# Substitutions in an antibody Fv against a DUF192 protein

The target was a DUF192 domain-containing protein from a Candidatus Woesearchaeota archaeon.

Target sequence (residues named without a prefix): MIKNTTKKTVIAGECKKRRNILSKTFGLMLKNNITPLLFVFRREKIIPIHTLLVKKPIDLMYLDRQMKVVDIKKGLLPYRFYTPKARAMYVLELPAGYISKSRTSVGDLVNFK

Starting Fv (heavy chain H:, light chain L:, each numbered sequentially): VH: QVQLVQSGAEVKKPGSSVKVSCKASGGSLSISIVSWVRQAPGQGLEWMGWIAPMFDTTNYAQKFQGRVIITADESSNTAYMELNSLKSEDTAVYYCAKQEIKQIDSGTKHVDDFDEIWGQGTMVTVSS VL: DIVLTQTPLSLPVSLGDQASISCRSSQSLLHSNGDTYLHWYLQKPGQSPKLLIYKVSNRASGVPDRFSGSGSGTDFTLKISRVEAEDLGVYFCSQLGPGYRLTFGAGTKLELK

The two are predicted to dock like this:
Amino acid sequence: MIKNTTKKTVIAGECKKRRNILSKTFGLMLKNNITPLLFVFRREKIIPIHTLLVKKPIDLMYLDRQMKVVDIKKGLLPYRFYTPKARAMYVLELPAGYISKSRTSVGDLVNFK
Amino acid sequence: QVQLVQSGAEVKKPGSSVKVSCKASGGSLSISIVSWVRQAPGQGLEWMGWIAPMFDTTNYAQKFQGRVIITADESSNTAYMELNSLKSEDTAVYYCAKQEIKQIDSGTKHVDDFDEIWGQGTMVTVSS
Amino acid sequence: DIVLTQTPLSLPVSLGDQASISCRSSQSLLHSNGDTYLHWYLQKPGQSPKLLIYKVSNRASGVPDRFSGSGSGTDFTLKISRVEAEDLGVYFCSQLGPGYRLTFGAGTKLELK
Repeated sequence: MIKNTTKKTVIAGECKKRRNILSKTFGLMLKNNITPLLFVFRREKIIPIHTLLVKKPIDLMYLDRQMKVVDIKKGLLPYRFYTPKARAMYVLELPAGYISKSRTSVGDLVNFK
Repeated sequence: QVQLVQSGAEVKKPGSSVKVSCKASGGSLSISIVSWVRQAPGQGLEWMGWIAPMFDTTNYAQKFQGRVIITADESSNTAYMELNSLKSEDTAVYYCAKQEIKQIDSGTKHVDDFDEIWGQGTMVTVSS
Repeated sequence: DIVLTQTPLSLPVSLGDQASISCRSSQSLLHSNGDTYLHWYLQKPGQSPKLLIYKVSNRASGVPDRFSGSGSGTDFTLKISRVEAEDLGVYFCSQLGPGYRLTFGAGTKLELK
């Protein structure tokens, strides 16, 4: 379960985790937009992505080491490249609309168990 | 002006491999998609696969899965297609094509808006 | 993958004729992002294919207005209002489907009677 502790909302109930992502370019991780995915990196960096393999629009949330939202992209369409504005340690891929439903904004704090 | 220049024609024996190069000039391959398409003599176009070089992401047509390897070297601005276990039916002209990528906003680039650039083609002949 | 069926496979014409080429897909080409990725190419003898029409009806740069595309769902048409000698060659439809996967029609050869 992933919660926005600043807004006291639920972002997602179930979430799959992908760990041990080293310094490699992060392009293939966005294949499945049915289940929320949390990507965990070993350190903060700029994490560009592509949606070439994604079938439906998605929401993206970038979190720093302290689990603070540093960038968001709502409704990113398939067949796109996206480069975030800030360094992040976590990337949360969500079905489109999840960021709006949780009222999540840049600067909010996020918790996951 | 972007151009794609492919390596020269090759004659190969059955069972061998071929590696065709596709060098870009006047533009970068770093954020792009490079597709490989072949055309047997007198036949239509057949998509083989693509690479997104910055991400080292590939996608292959089912027919070529396990025989084709598409790679890119960003330092030389060159993409490669290697086809293994060649047969006579692999005799074809092999093309690379690059889609131009356009910025939508400060962080987002659009892949599917259209100025495509094609290489000149590379004839690969497979015969004994 | 999606199958594209072109008709006719050969289209004999006289210069100045109208020409019409059909492309039918095995399933709807309406993408979840709201676009239809049906494209038309011309390959002249001895040359690489060139994009003519993208997303059903949009002419690529430098393509004369005598070329037009139309259609929706599974049925698409390329029309040439007045065939010129430079229009002779093989016309292919293509589609870009889920996972950024391409398929091509078998081609229609536009040739002089």

All structures and binding effects described here were computed, not measured.

## Trial 1: H:F55→L

With H:F55→L, predicted affinity fell sharply, and the starting design remained the incumbent. This CDR-H2 phenylalanine had rested against target G27, P48, I49, H50 and F81, whereas the leucine variant could not be placed reliably. The patch probably needed the breadth of a ring as well as hydrophobicity.

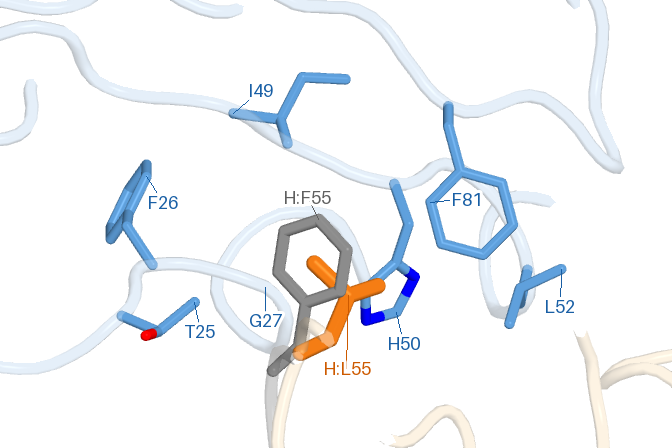
H:F55→L on the earlier pose near target I49, H50 and F81, with the old side chain gray, the new one orange and the target blue. Throughout, dashed lines are the polar contacts of just the one model drawn; some don't hold up in repeat predictions, and the text doesn't count them.

## Trial 2: H:G107→S + H:K109→L

H:G107→S + H:K109→L improved predicted binding, and the variant became the incumbent. Both CDR-H3 positions kept their main-chain hydrogen bonds, to target T83 and F81 respectively. Serine added contact with Y82 and a hydrogen bond to the T83 backbone, while leucine laid its nonpolar side chain against F81.

Elsewhere, H:D56 reached K24 and L:P98 reached K55, but H:F55 left G27, and H:D105 and H:T108 lost their polar links to K73. Fuller coverage of the aromatic strand may explain the gain, though neither substitution was tested alone.

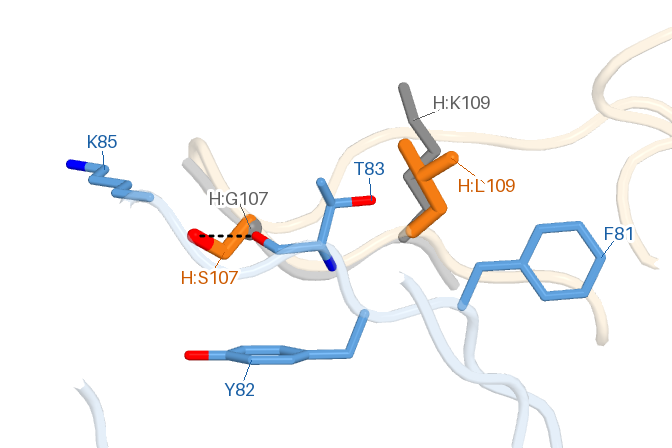
H:G107→S + H:K109→L beside target F81, Y82 and T83.

## Trial 3: H:H110→T

Predicted affinity rose with H:H110→T, which was carried forward. Histidine had simply leaned on target R80, while threonine kept that contact and added a hydrogen bond. Its small hydroxyl-bearing side chain was plausibly a better partner for the arginine's guanidinium group.

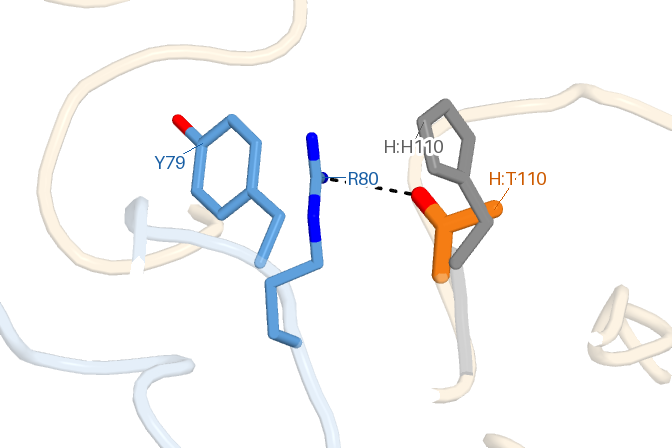
H:H110→T with target Y79 and R80.

## Trial 4: H:S107→G + L:Y100→F

The pair H:S107→G + L:Y100→F was computed to be unfavorable and was dropped. Glycine kept the main-chain bond to target T83 but gave up serine's extra hydrogen bond and Y82 contact. In CDR-L3, phenylalanine touched L52 and Y79 as tyrosine had. H:T108 regained its bond to K73, and a salt bridge from framework H:E74 to K24 disappeared. The result fitted a useful role for serine, but losing the tyrosine hydroxyl could also have mattered.

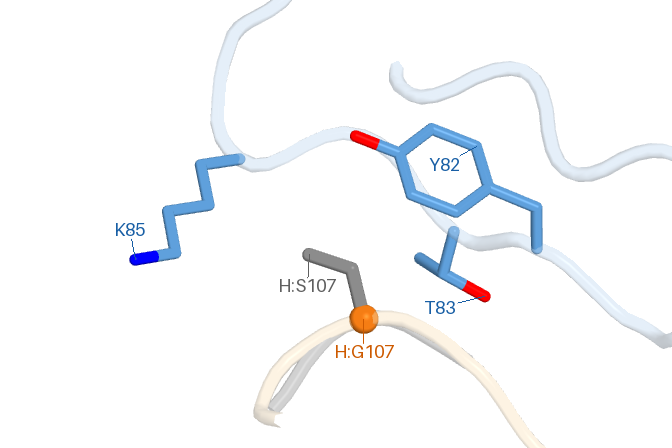
H:S107→G near target Y82, T83 and K85.

## Trial 5: H:D105→T + L:G99→T

H:D105→T + L:G99→T greatly reduced predicted binding. In the incumbent, H:D105 only grazed target K73, and L:G99 lay at the margin of L52 and L53. The variant gave no dependable complex. Removing a charge near lysine or restricting a flexible glycine might have been costly, but such faint contacts did not explain the size of the loss.

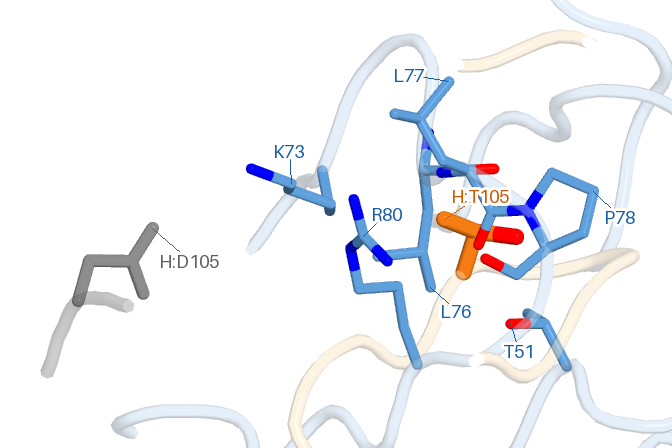
H:D105→T overlaid on the earlier pose, near target K73, L76 and R80.

## Trial 6: H:S106→R + H:T108→L

Predicted affinity fell steeply after H:S106→R + H:T108→L. H:S106 had been just within reach of target K85, and H:T108 had sat against R80. No trustworthy binding mode emerged for the variant. Arginine may have been repelled by this basic surface, and leucine may have fitted poorly beside R80, but their effects could not be separated.

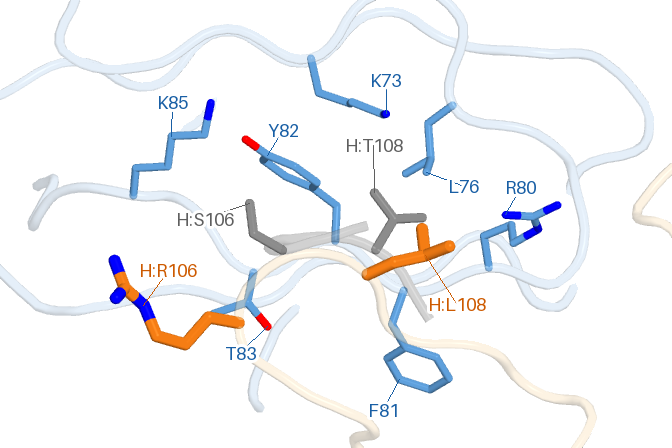
H:S106→R + H:T108→L with target K73, R80, Y82 and K85.

## Trial 7: H:F55→G + H:T108→M

Together, H:F55→G + H:T108→M were computed to be strongly unfavorable. Glycine removed the ring that covered target P48, I49, H50 and F81, and methionine put a long chain in place of the compact threonine at R80. The resulting pose was uncertain. Given trial 1, losing the ring could have been enough, which left methionine's effect unknown.

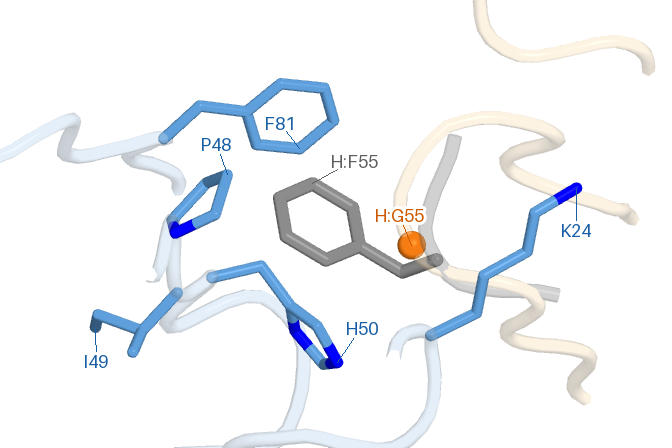
H:F55→G superimposed on the earlier pose, with target P48, I49, H50 and F81.

## Trial 8: H:T57→L

H:T57→L left predicted binding essentially unchanged, so the incumbent kept threonine. Leucine preserved this CDR-H2 position's packing against target H50 but could not hydrogen-bond to it. H:I33 picked up F81, while the H:E74 salt bridge to K24 was lost. The bond to H50 therefore seemed dispensable, or at least replaceable by nonpolar contact.

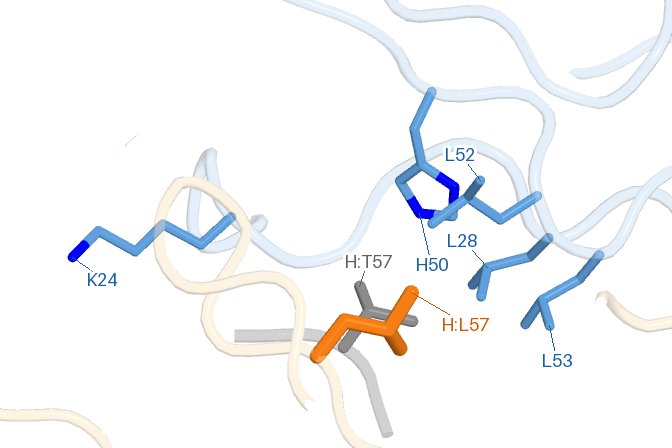
H:T57→L near target H50, L52 and L53.

## Trial 9: L:H31→N + L:G99→T

Predicted binding was reduced by L:H31→N + L:G99→T. The CDR-L1 histidine had contacted target P78 and Y79 and hydrogen-bonded to the latter, which the smaller asparagine scarcely reached. Threonine gained packing against L53 and K55. H:V111 also met L52, while H:D112 slipped off Y79. A looser hold on Y79 was the likeliest cause, although the pair did not isolate it.

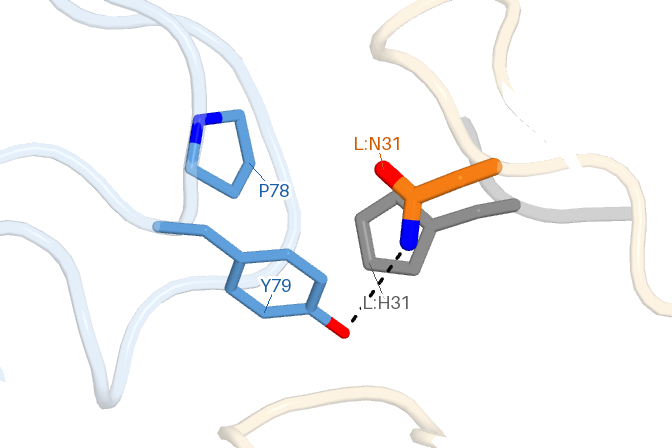
L:H31→N beside target P78 and Y79.

## Trial 10: H:D112→Y

With H:D112→Y, predicted affinity fell. Aspartate had touched target Y79 and formed a salt bridge with R80. Tyrosine lay against both residues and hydrogen-bonded to R80, but it carried no charge. The extra surface apparently did not repay the loss of the ion pair.

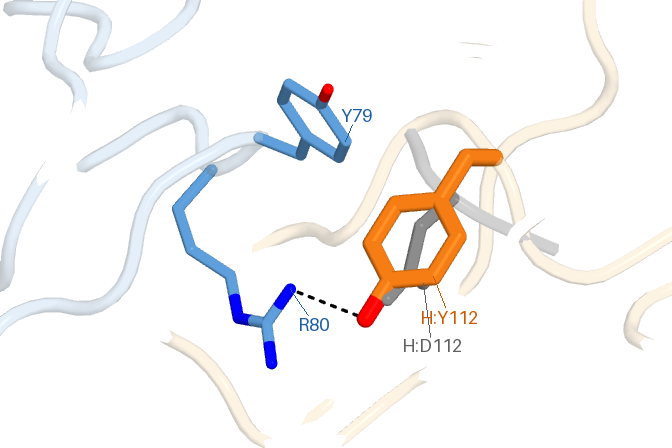
H:D112→Y next to target Y79 and R80.

## Trial 11: L:Y100→R

L:Y100→R was computed to be highly unfavorable. Tyrosine had spanned target L52 and Y79, whereas arginine found no lasting partner. Its neighbors rearranged: L:P98 moved from K55 to P78 and Y79, L:G99 made a main-chain bond to L52, and L:H31 lost its hold on Y79. A flexible, charged side chain seemed ill suited to this largely nonpolar spot.

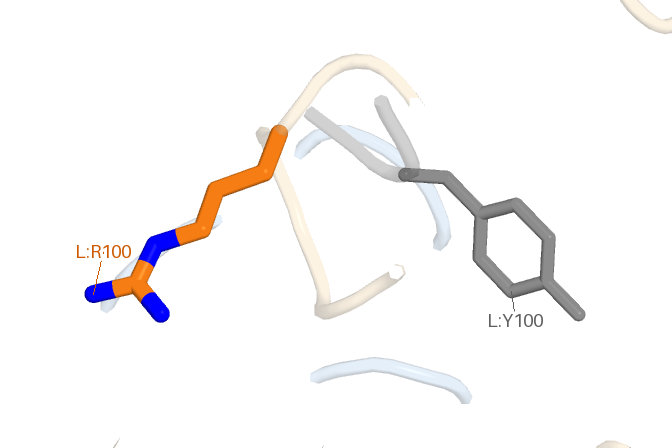
L:Y100→R with the old binder laid onto the new pose and no target residue close enough to draw.

## Trial 12: H:S106→P

The substitution H:S106→P severely reduced predicted binding. Serine had only brushed target K85, yet the proline variant had no convincing bound arrangement. Lost side-chain contact could hardly account for that. More likely, proline's constrained backbone disturbed CDR-H3 just before the stretch that paired with the target strand.

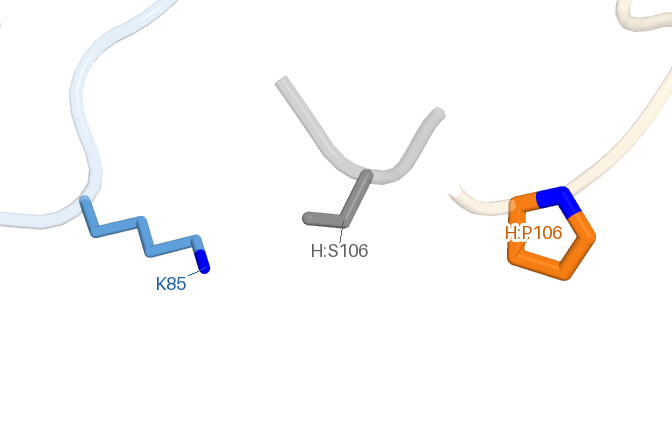
H:S106→P placed on the earlier pose, near target K85.

## Trial 13: L:Y100→N

Under L:Y100→N, predicted affinity fell far below the incumbent's. Asparagine still touched target Y79 but no longer reached L52. The heavy chain also lost contacts, from H:V111 to F81, H:D112 to Y79 and H:E74 to K24. A short polar residue probably could not fill the space that tyrosine had occupied.

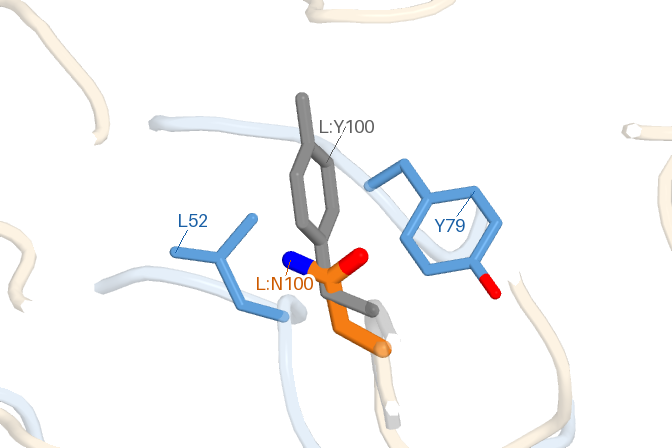
L:Y100→N with target L52 and Y79.

## Trial 14: L:Y100→I

L:Y100→I reduced predicted binding, though less than arginine or asparagine had. Isoleucine retained contact with both target L52 and Y79, while H:T57 stopped packing against H50. Hydrophobic bulk appeared to do part of tyrosine's job, with the rest perhaps depending on its flat ring or hydroxyl.

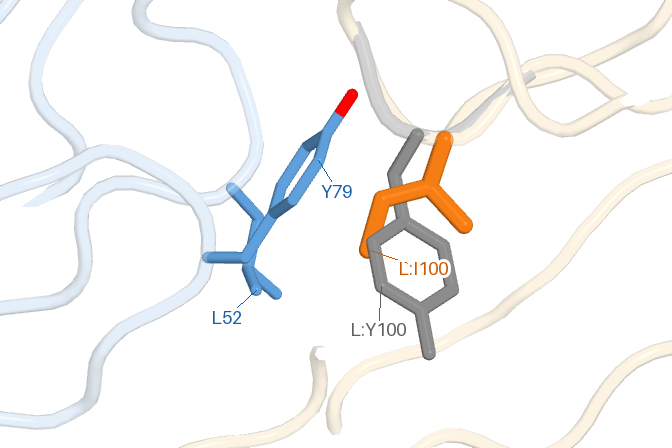
L:Y100→I beside target L52 and Y79.

## Trial 15: H:I31→F + L:Y37→E

The combination H:I31→F + L:Y37→E brought a large fall in predicted affinity. In CDR-H1, isoleucine had touched target F81, but phenylalanine made no consistent contact. In CDR-L1, tyrosine had pressed against Y79, which glutamate hardly reached. H:V111 lost its packing and main-chain bond with Y79, and H:M54 left P48, although H:T110 gained a bond to the Y79 backbone. A charge beside that ring may have unsettled the site, but either substitution could have contributed.

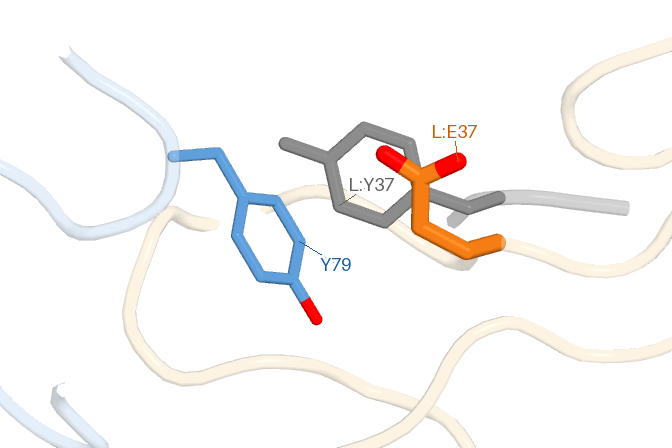
L:Y37→E near target Y79.

## Trial 16: H:I101→P

H:I101→P was computed to be favorable and joined the incumbent. Isoleucine had contacted target F81, whereas proline had no persistent contact with the target. H:I33 took up packing on F81, and H:T57 lost its packing on H50. These exchanges did not clearly explain the gain. Proline may have steadied the base of CDR-H3 in a shape suited to binding.

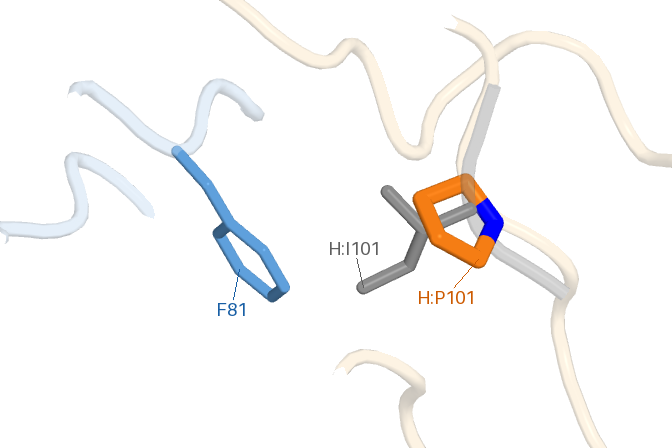
H:I101→P with target F81.

## Trial 17: H:V111→I

Predicted binding was about the same with H:V111→I, and valine was retained. Both residues made the main-chain bond to target Y79 and nestled against Y79 and F81. H:F55 regained G27 and L:N33 bonded to the P78 backbone, without evident benefit. The site seemed to tolerate the extra carbon without needing it.

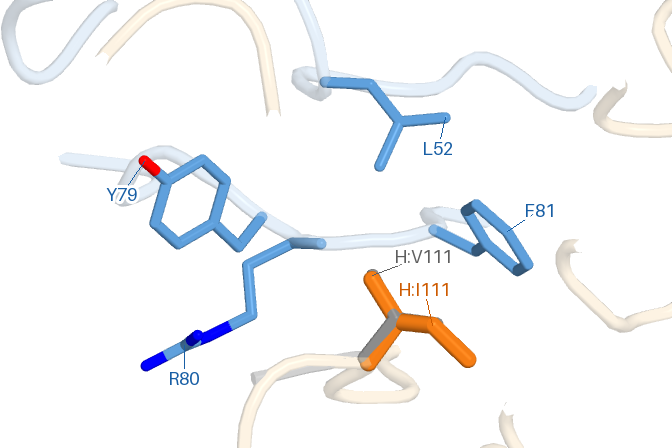
H:V111→I among target L52, Y79, R80 and F81.

## The final design and what the target favored

The best design carried H:I101→P + H:G107→S + H:K109→L + H:H110→T, all in CDR-H3, and its predicted binding was greatly improved over the start.

Final sequence: VH: QVQLVQSGAEVKKPGSSVKVSCKASGGSLSISIVSWVRQAPGQGLEWMGWIAPMFDTTNYAQKFQGRVIITADESSNTAYMELNSLKSEDTAVYYCAKQEPKQIDSSTLTVDDFDEIWGQGTMVTVSS VL: DIVLTQTPLSLPVSLGDQASISCRSSQSLLHSNGDTYLHWYLQKPGQSPKLLIYKVSNRASGVPDRFSGSGSGTDFTLKISRVEAEDLGVYFCSQLGPGYRLTFGAGTKLELK

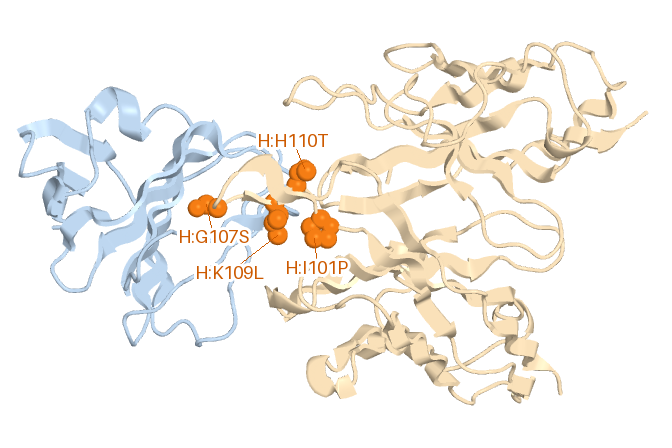
The whole final complex, with the target pale blue, the binder pale orange and side chains that differ from the start as orange spheres.

The final interface was modelled with confidence and centered on target Y79 through T83. H:V111, H:L109 and H:S107 paired their backbones with Y79, F81 and T83. Along this stretch the predictions favored valine or isoleucine at H:111 and, as a pair, serine at H:107 with leucine at H:109. Target R80 was best served by threonine at H:110 and a negative charge at H:112. Proline was favored at H:101, and H:D105 again formed a salt bridge with K73 in the final model.

On the flanks, the predictions favored aromatic side chains: phenylalanine at H:55 over P48, I49, H50 and F81, and tyrosine at L:100 across L52 and Y79. Keeping L:H31 and L:Y37 around Y79 also looked preferable, though that evidence came only from paired substitutions. H:57 accepted either threonine or leucine.

The predictions argued against shrinking H:F55, putting a charged or short polar residue at L:100, trading the H:D112 salt bridge for bulk, or placing proline at H:106. Larger nonpolar residues at H:108 and threonine at L:99 appeared only in unfavorable pairs, so the case against them remained tentative.